# Designing a minibinder for a NUDIX hydrolase

Target, a NUDIX hydrolase from Lactobacillales: MKEMNHFGVYGVCVREGRILCIRKTRGPYRGRFDLPGGTPEEGESLVETLRREMLEETGFQVSAIHQNTIRDVFVTIPEIARVHHEFVLFTIDIEEKNAQTVEDFVTSKEKNDSKGIVWVPLEEVSVENASPLVIEAARPTQAFEAKHYEQWVMYDEDFMN

Starting binder: MIENPIKILKALLEVVEDELDSDDSDYTEEEREFLKKQRRKLIKLLKKAEKGEDDYEEIEEVAEDLIKFLFRN

In silico complex, binder last:
Amino acid sequence: MKEMNHFGVYGVCVREGRILCIRKTRGPYRGRFDLPGGTPEEGESLVETLRREMLEETGFQVSAIHQNTIRDVFVTIPEIARVHHEFVLFTIDIEEKNAQTVEDFVTSKEKNDSKGIVWVPLEEVSVENASPLVIEAARPTQAFEAKHYEQWVMYDEDFMN
Amino acid sequence: MIENPIKILKALLEVVEDELDSDDSDYTEEEREFLKKQRRKLIKLLKKAEKGEDDYEEIEEVAEDLIKFLFRN
């Protein structure tokens, strides 16, 4: 089985018991809630990555950064690979942009890594509806060992049967 | 290490077909062309593998390129 690494930077914003998520419309977490974030571009700091990804995927500006946590998980793609996902979670506050500027919102959605934002109640986060990143953010543990997501099903099995 | 190249190639094709067939996907034209190119490579590799002609290096390269693409987007 192929071993691969992936690194990303993500924002964690919780308001009134709800975590800010995006709906994935493509890639391995399609159909699940995921955190806004992504991989640094050449020359970007982690905070620059965080601010860029937040604006692109949610339209929100980061108004404060409180703390960070570095975590990792292993995600198995059956028959293909095991992906070691290393990530930084920044706990943040956001300043909501004036949504009346429709062009700014449309531009953020034109990248189409996500279909829009959703505030998910923390108690509703599960392995069935969320990515490993949202699960790690919603249920932080004192255990430092990486979790393994071996039951991760990313694709429609109708073609197989 | 690739122990069952036919099985891996079929799994990779399923991934690519699922991404291409999704009505919900918002891939750009460039991104869709990348996926179609990987599909063509995978079909050729599968035909070779069914004849016992395994190109393990190319199979691994396509797998890596596809996984990087999927996790980037």
């Amino acid at each position: 089985m192929k071993e691969m690494n992936h690194f990303g930077v993500y924002g964690v914003c919780v308001r009134e018991g709800r975590i800010l998520c995006i709906r994935k419309t493509r890639g391995p977490y399609r159909g699940r809630f995921d955190l806004p974030g992504g991989t640094p571009e050449e020359g970007e700091s982690l905070v620059e990555t965080l601010r860029r990804e937040m604006l692109e995927e949610t339209g929100f500006q980061v108004s404060a950064i409180h703390q960070n946590t570095i975590r990792d998980v292993f995600v198995t793609i059956p028959e293909i690979a095991r992906v070691h996902h290393e990530f930084v979670l920044f706990t943040i506050d956001i300043e909501e942009k004036n949504a009346q500027t429709v062009e700014d919102f449309v531009t953020s959605k034109e990248k189409n890594d996500s279909k829009g934002i959703v505030w998910v109640p923390l108690e509703e986060v599960s392995v069935e509806n969320a990515s490993p990143l949202v699960i790690e953010a919603a249920r932080p543990t004192q255990a430092f060992e990486a979790k393994h997501y071996e039951q991760w099903v990313m694709y429609d099995e109708d073609f197989m049967n | 290490m690739i122990e069952n190249p036919i099985k891996i190639l079929k799994a990779l094709l399923e991934v690519v077909e699922d991404e291409l067939d999704s009505d919900d996907s918002d891939y750009t034209e460039e991104e869709r062309e990348f996926l179609k190119k990987q599909r063509r490579k995978l079909i050729k590799l599968l035909k070779k593998a069914e004849k016992g002609e395994d190109d393990y290096e190319e199979i691994e390269e396509v797998a890596e390129d596809l996984i990087k693409f999927l996790f980037r987007n």

All structures and changes in binding described here are computed predictions, not measurements.

## Round 1

What happens to predicted affinity when Glu14Met and Glu60Arg enter the starting binder, our first template?

Prediction: Affinity falls sharply. In the template, Glu14 rests against target Met160 and Glu60 forms a salt bridge with target Lys2. The variant cannot be placed reliably on the target. Arg60 may repel Lys2, but either mutation could be responsible. The template stays.

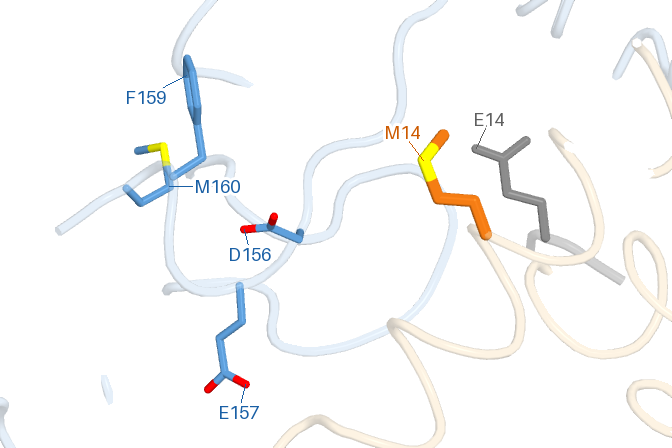
Glu14Met near target Asp156 and Met160, with the old side chain gray, the new one orange and target residues blue. Each close-up shows one of several predicted models, with close polar atoms joined by dashes; the discussion ignores those that don't recur across predictions.

## Round 2

Is the Ser22Asn, Asn73Gln variant a poorer predicted binder than the template?

Prediction: No, it is a better binder. Loop residue Ser22 has no stable contact, whereas Asn22 hydrogen-bonds to the backbone of target Thr25 and lies against Arg30. At the binder's C-terminus, Gln73 keeps the backbone hydrogen bond to target Lys24 and trades packing on Arg26 for a hydrogen bond. The longer side chains probably reach this polar loop more easily. Both join the template.

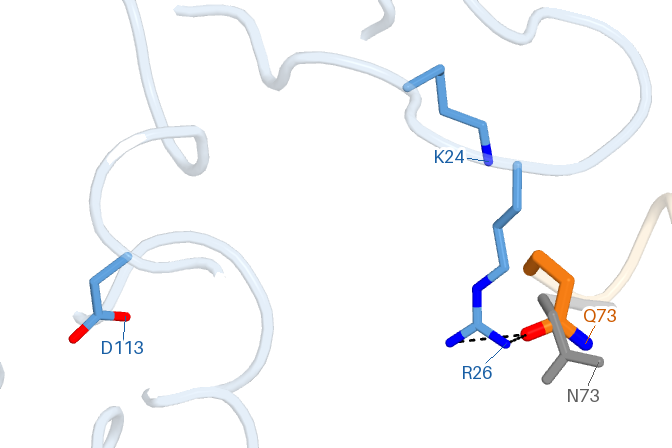
Asn73Gln with target Lys24, Arg26 and Asp113.

## Round 3

Is the predicted effect of Ile8Met, Asp24Glu, Ser25Ala and Asp26Gly on affinity positive, negative or null?

Prediction: Positive. In helix 1, Ile8 only grazes target Glu79, while Met8 packs on hydrophobic Ile80. In the loop, Glu24 and Ala25 turn glancing contacts into packing and backbone hydrogen bonds with target Thr25 and Arg26, respectively. Gly26 gives up aspartate's hydrogen bond to Thr25 and salt bridge to Arg26. A closer backbone fit may outweigh that loss. All four join the template.

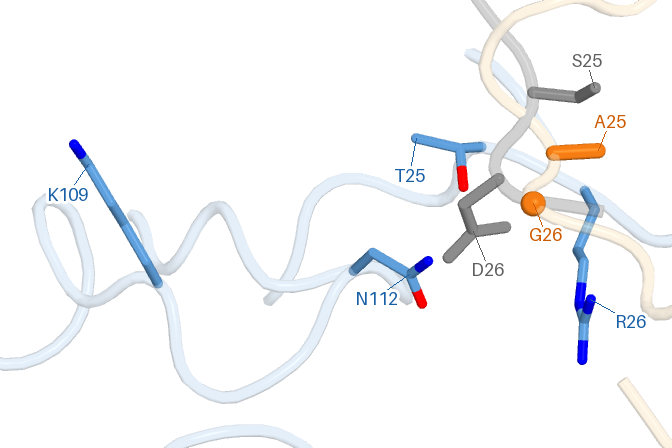
Asp26Gly and Ser25Ala with target Thr25 and Arg26.

## Round 4

How does predicted affinity respond to Ala11Met and Glu19Gln?

Prediction: It falls. In helix 1, Ala11 packs on target Ile80, whereas Met11 lies against Glu79. Neutral Gln19 loses the salt bridge to target Arg30 and merely brushes Arg26 and Gly27. Methionine may be too large to sit against Ile80, though the mutations are not tested separately. The template stays.

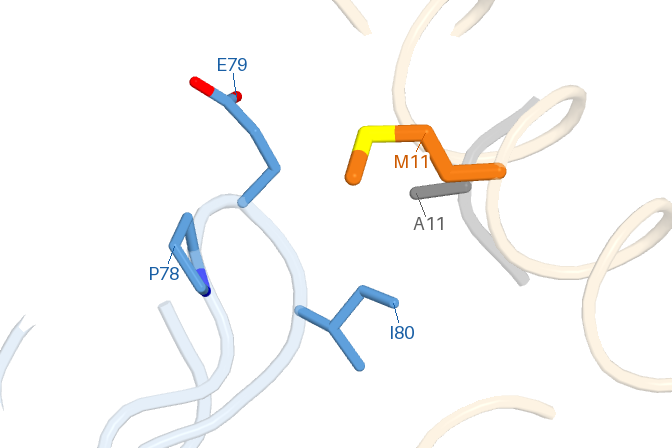
Ala11Met with target Pro78, Glu79 and Ile80.

## Round 5

Do Met8Leu, Glu24Asn, Tyr27Glu and Phe71His make a poorer predicted binder?

Prediction: Yes, a much poorer one. In the template, Met8 packs on target Ile80, Glu24 on Thr25, Tyr27 on Arg26, and Phe71, in helix 3, on His6, Pro28 and Val83. The variant has no trustworthy bound arrangement. Smaller, polar histidine may suit Phe71's largely hydrophobic site badly, but the blame cannot be divided. None is kept.

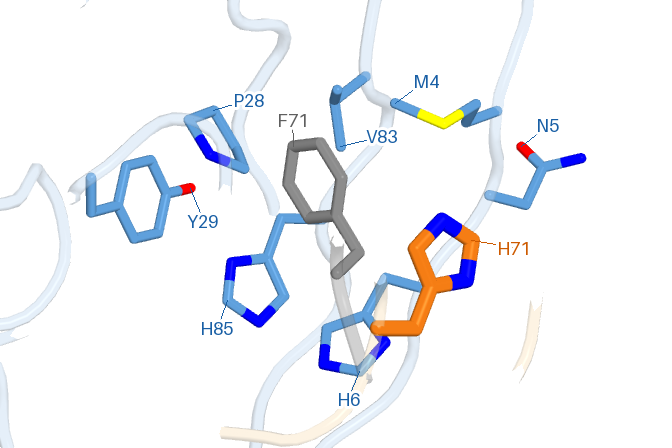
Phe71His with target His6, Pro28, Tyr29 and Val83.

## Round 6

Which way do Lys7His, Ala11Ile, Asp18Tyr and Gly26Asp move predicted affinity?

Prediction: Downward. In helix 1, His7 replaces lysine's salt bridge to target Glu79 with a hydrogen bond. Ile11 still touches target Ile80, Tyr18 contacts target Arg30 and Tyr155 as Asp18 does, and Asp26, like glycine, only skims target Arg26. Lost charge pairing at 7 or added bulk at 11 could explain the drop. The template stays.

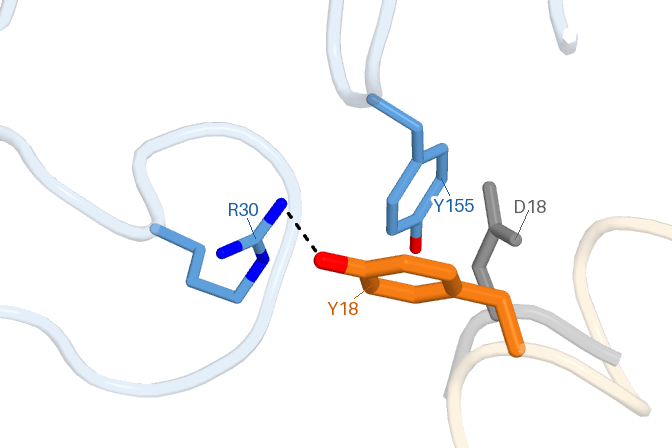
Asp18Tyr with target Arg30 and Tyr155.

## Round 7

What happens to predicted affinity when Lys7Tyr and Phe71Ile are introduced?

Prediction: Affinity falls. Tyr7 rests on target Glu79 but has no charge to pair with it. Ile71 keeps target His6 and Val83, yet loses Pro28 and the backbone hydrogen bond to His6, perhaps because it cannot span the site as a ring does. Binder Met8 also leaves target Ile80. New packing by binder Val15 and Ile67 apparently does not compensate. Neither mutation is kept.

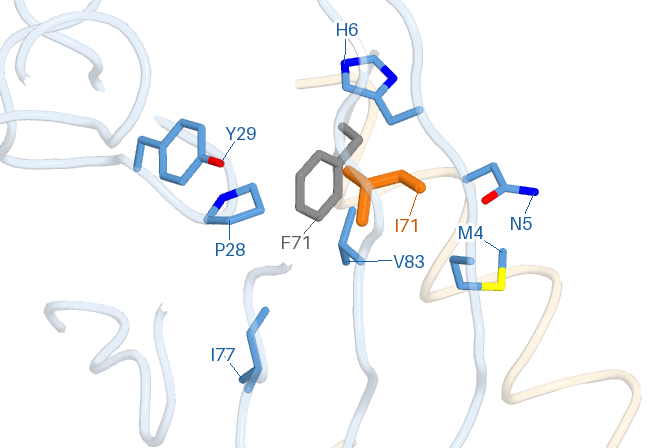
Phe71Ile with target His6, Pro28 and Val83.

## Round 8

Is the Glu60Leu, Ile67Val variant a poorer predicted binder than the template?

Prediction: No, it is a better binder. Both positions lie in helix 3. Glu60 by now hardly reaches target Lys2, and Leu60 does no more. The smaller Val67 keeps target Met4 but loses Ile80. These contacts do not explain the gain. Both mutations join the template.

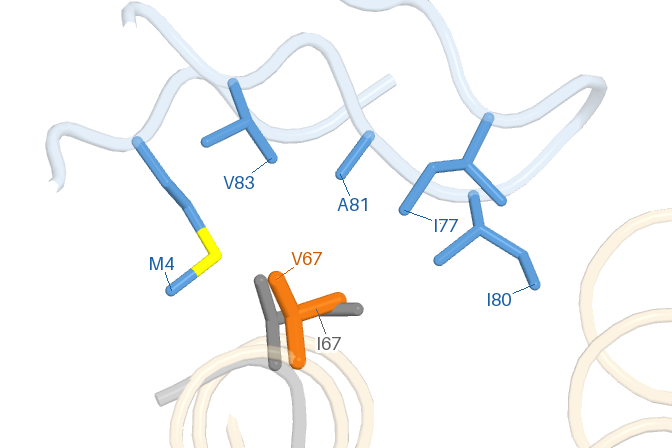
Ile67Val with target Met4, Ile77 and Ile80.

## Round 9

Is the predicted effect of Leu12Met and Ala25Gly positive, negative or null?

Prediction: About null. In helix 1, Met12 packs on target Ile80 just as leucine does. Flexible Gly25 loses the backbone hydrogen bond to target Arg26, while binder Leu60 and Phe71 gain packing on target Lys2 and Ile77. The changes may offset each other. The template stays.

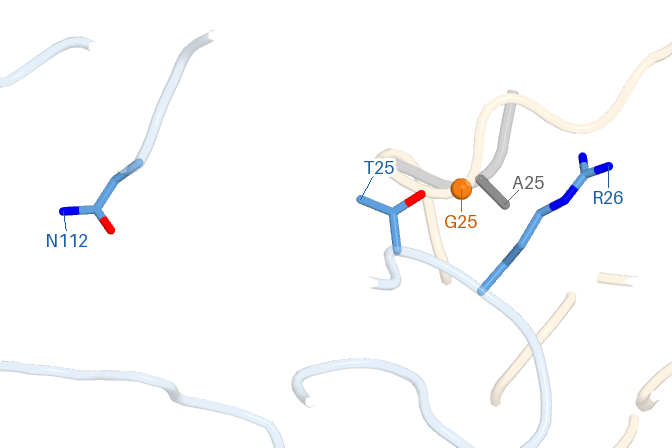
Ala25Gly with target Thr25, Arg26 and Asn112.

## Round 10

What becomes of predicted affinity when Leu12Met is paired with Phe69Trp?

Prediction: Affinity rises. Met12 again takes over leucine's contact with target Ile80, and position 69, in helix 3, has no lasting target contact with either ring. The contacts offer no explanation. Trp69 might act within the binder, or Gly25 might have masked a benefit of Met12 in round 9. Both mutations join the template.

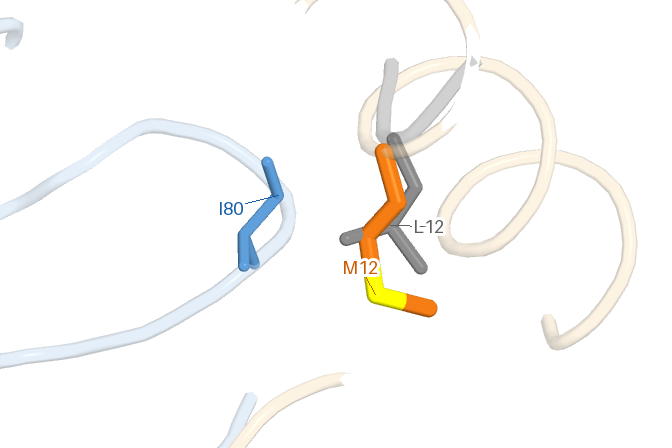
Leu12Met with target Ile80.

## Round 11

Do Leu9Ile and Glu31Asn give a poorer predicted binder?

Prediction: No, a roughly equivalent one. Position 9, in helix 1, stays clear of the target. In helix 2, shorter, neutral Asn31 loses the salt bridge to target Arg26. That pairing seems dispensable, perhaps because other binder residues also hold this arginine. The template stays.

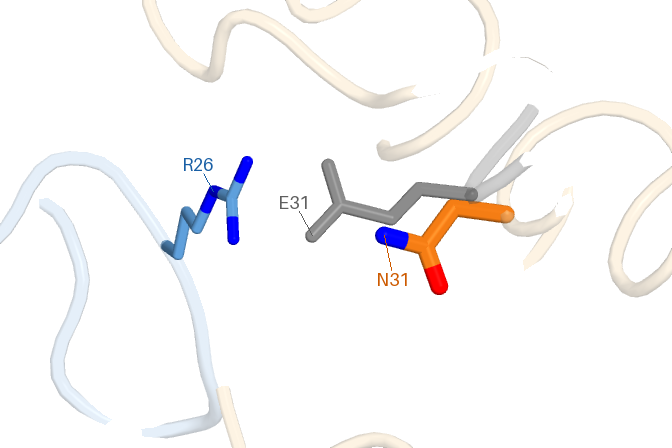
Glu31Asn with target Arg26.

## Round 12

What is the predicted effect of Lys7Pro, Met8Leu, Glu31Pro and Leu70Val on affinity?

Prediction: Strongly negative. Pro7 and Pro31 lose the salt bridges to target Glu79 and Arg26. Leu8 still packs on target Ile80, and Val70, in helix 3, settles against target Gly27, Pro28 and Met154, which leucine only grazes. Proline lacks the backbone NH that helices rely on, so distortion of helices 1 and 2 is plausible. None is kept.

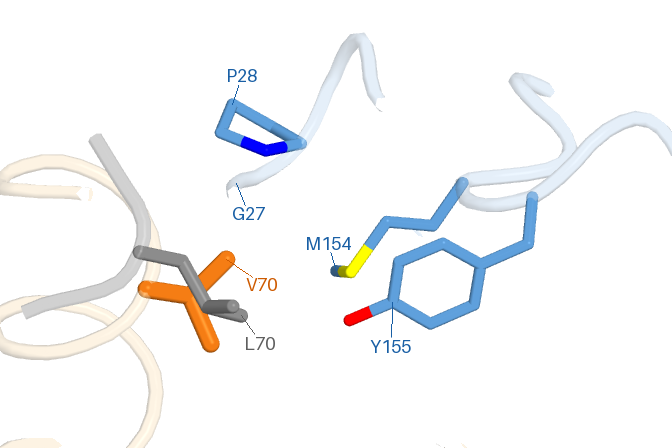
Leu70Val with target Gly27, Pro28 and Met154.

## Round 13

What happens to predicted affinity with Met12Ala, Glu19Asn, Ala25Arg and Gln73Phe?

Prediction: Affinity falls sharply. Ala12 scarcely reaches target Ile80, Asn19 reduces the salt bridge with target Arg30 to a hydrogen bond, and Phe73 keeps glutamine's contacts. Arg25 pairs with target Asp156 but brings positive charge close to Arg30, and binder Asn22 loses its hold on Thr25 and Arg30. A displaced loop and weaker hydrophobic packing may both contribute. The template stays.

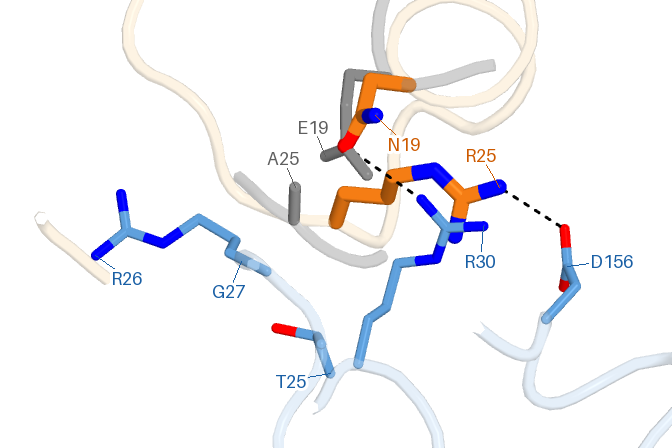
Ala25Arg and Glu19Asn with target Thr25, Arg26, Arg30 and Asp156.

## Round 14

Is the Glu19Asn, Leu20Met variant a poorer predicted binder than the template?

Prediction: No, it is about equivalent. Asn19 loses the salt bridge to target Arg30, and neither residue at 20 engages the target. Backbone hydrogen bonds from binder Asp18 and Gly26 also disappear. Glu19's charge thus looks optional, which points toward the other mutations in rounds 4 and 13. The template stays.

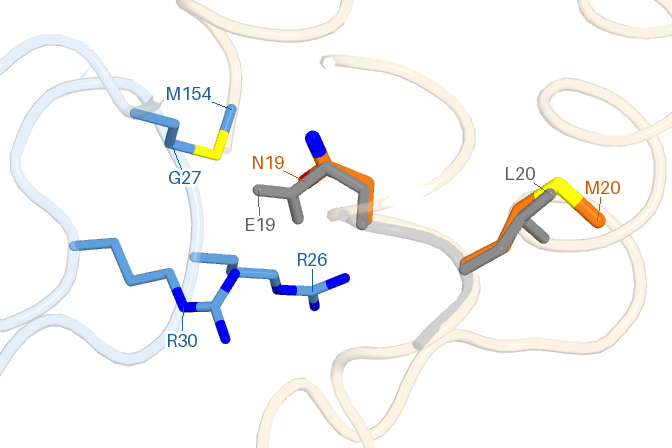
Glu19Asn and Leu20Met with target Arg26, Gly27, Arg30 and Met154.

## Round 15

Is the predicted effect of Glu53Gln and Lys68Asn positive, negative or null?

Prediction: Essentially null. Loop position 53 makes no stable target contact before or after. In helix 3, Asn68 lies against target Met4 as lysine does, suggesting that this contact needs neither length nor charge. Neither mutation is kept.

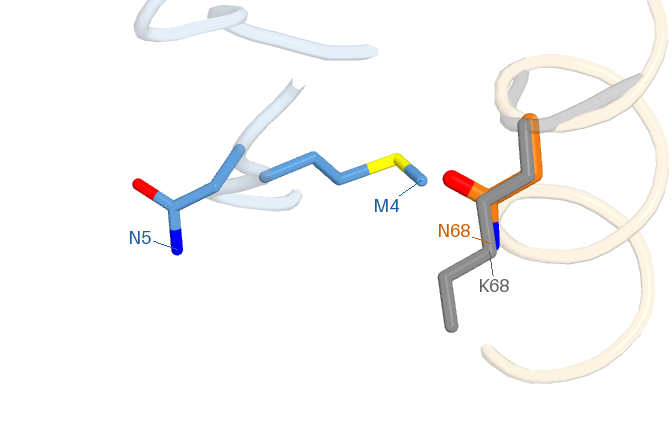
Lys68Asn with target Met4 and Asn5.

## Round 16

How does predicted affinity respond to Lys36Arg and Tyr56Glu?

Prediction: It holds about steady. These positions, in helices 2 and 3, have no persistent target contact with old or new side chains, which probably explains the indifference. Binder Phe71 picks up target Val75 without evident benefit. The template stays.

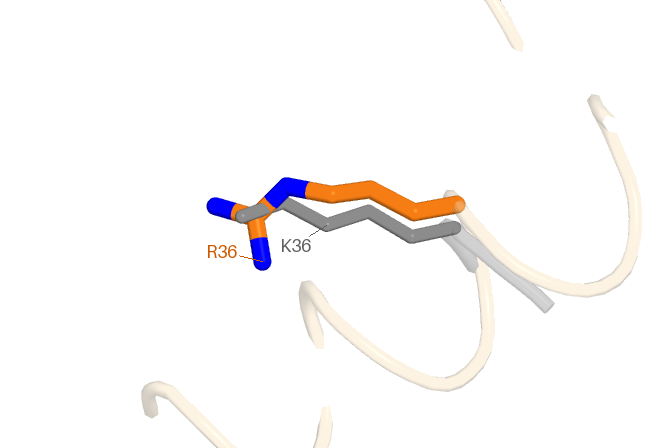
Lys36Arg, with no target residue near enough to be drawn.

## Round 17

Do Asp18Ile and Leu70Tyr make a poorer predicted binder?

Prediction: No, a comparable one. Ile18 keeps target Tyr155 but loses the backbone hydrogen bond to Arg30. Where Leu70 barely meets the target, Tyr70 packs on Gly27, Pro28 and Ile77 and hydrogen-bonds to Tyr155 and the Gly27 backbone. The richer contacts bring no net gain, possibly because the change at 18 cancels them. The template stays.

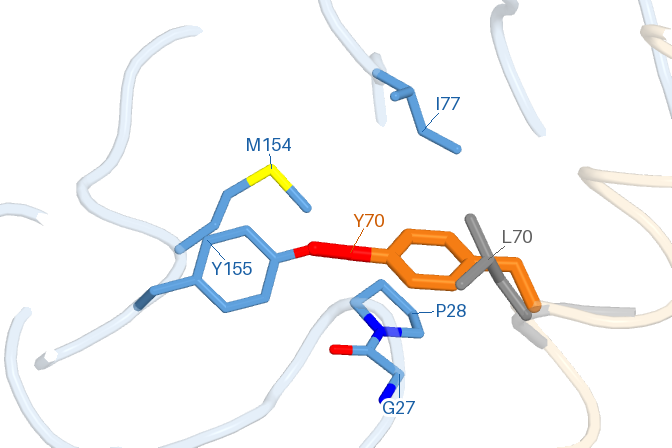
Leu70Tyr with target Gly27, Pro28, Ile77 and Tyr155.

## Round 18

Which way do Ala11Tyr and Lys68Arg move predicted affinity?

Prediction: Downward. Tyr11 adds target Pro78 and Phe159 to alanine's contacts with Glu79 and Ile80, while Arg68 keeps lysine's contact with Met4. Binder Asp18 loses its backbone hydrogen bond to target Arg30. As in rounds 4 and 6, a larger residue at 11 accompanies a decline, perhaps by pushing helix 1 outward. Neither mutation is kept.

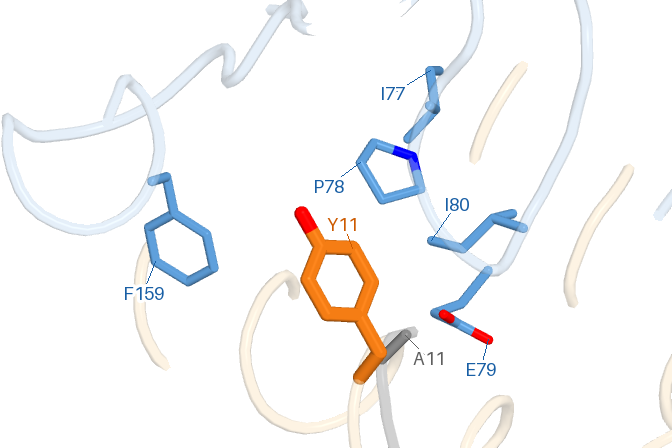
Ala11Tyr with target Pro78, Glu79, Ile80 and Phe159.

## What does this target want from a binder?

The best design combines the mutations of rounds 2, 3, 8 and 10. It is predicted to bind far better than the starting binder, with a confidently modelled interface.

Final binder: MIENPIKMLKAMLEVVEDELDNDEAGYTEEEREFLKKQRRKLIKLLKKAEKGEDDYEEILEVAEDLVKWLFRQ

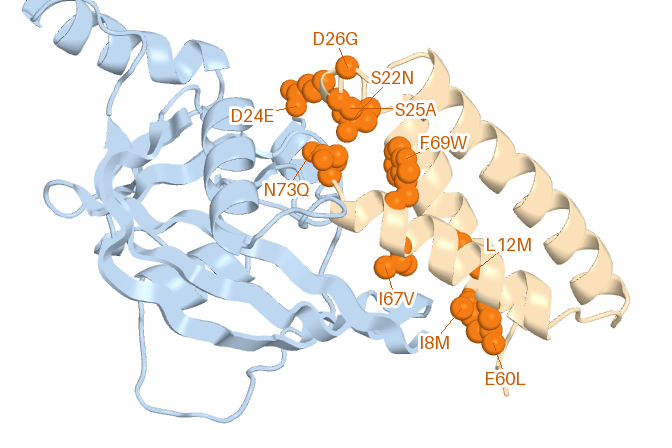
The final complex, with the target pale blue, the binder pale orange and side chains that differ from the start as orange spheres.

Mutations are always tested in groups, so preferences at single positions are inferences. In helix 1, the predictions favor hydrophobic side chains at 8 and 12, here methionines, against target Ile80, a small alanine at 11, and positive Lys7 opposite target Glu79. In helix 3, they favor aromatic Phe71 against target His6, Pro28 and Val83, and compact Val67 against Met4 and Ile77. Binder Glu64 pairs with target Lys2 but is never varied. Leu60 and Trp69 accompany gains that the contacts leave unexplained.

Along the target's loop from Lys24 to Arg30, the predictions favor hydrogen bonds and a close backbone fit, supplied by binder amides Asn22 and Gln73 and small Ala25 and Gly26, with Glu24 and Tyr27 packing alongside. The salt bridges of binder Glu19 and Glu31 appear optional, and position 68 tolerates a shorter, neutral residue.

The predictions argue against bulk at 11, replacing Lys7 or Phe71, shrinking Met12, putting proline in the helices, and placing arginine at 25 or 60, near the target's own positive charges.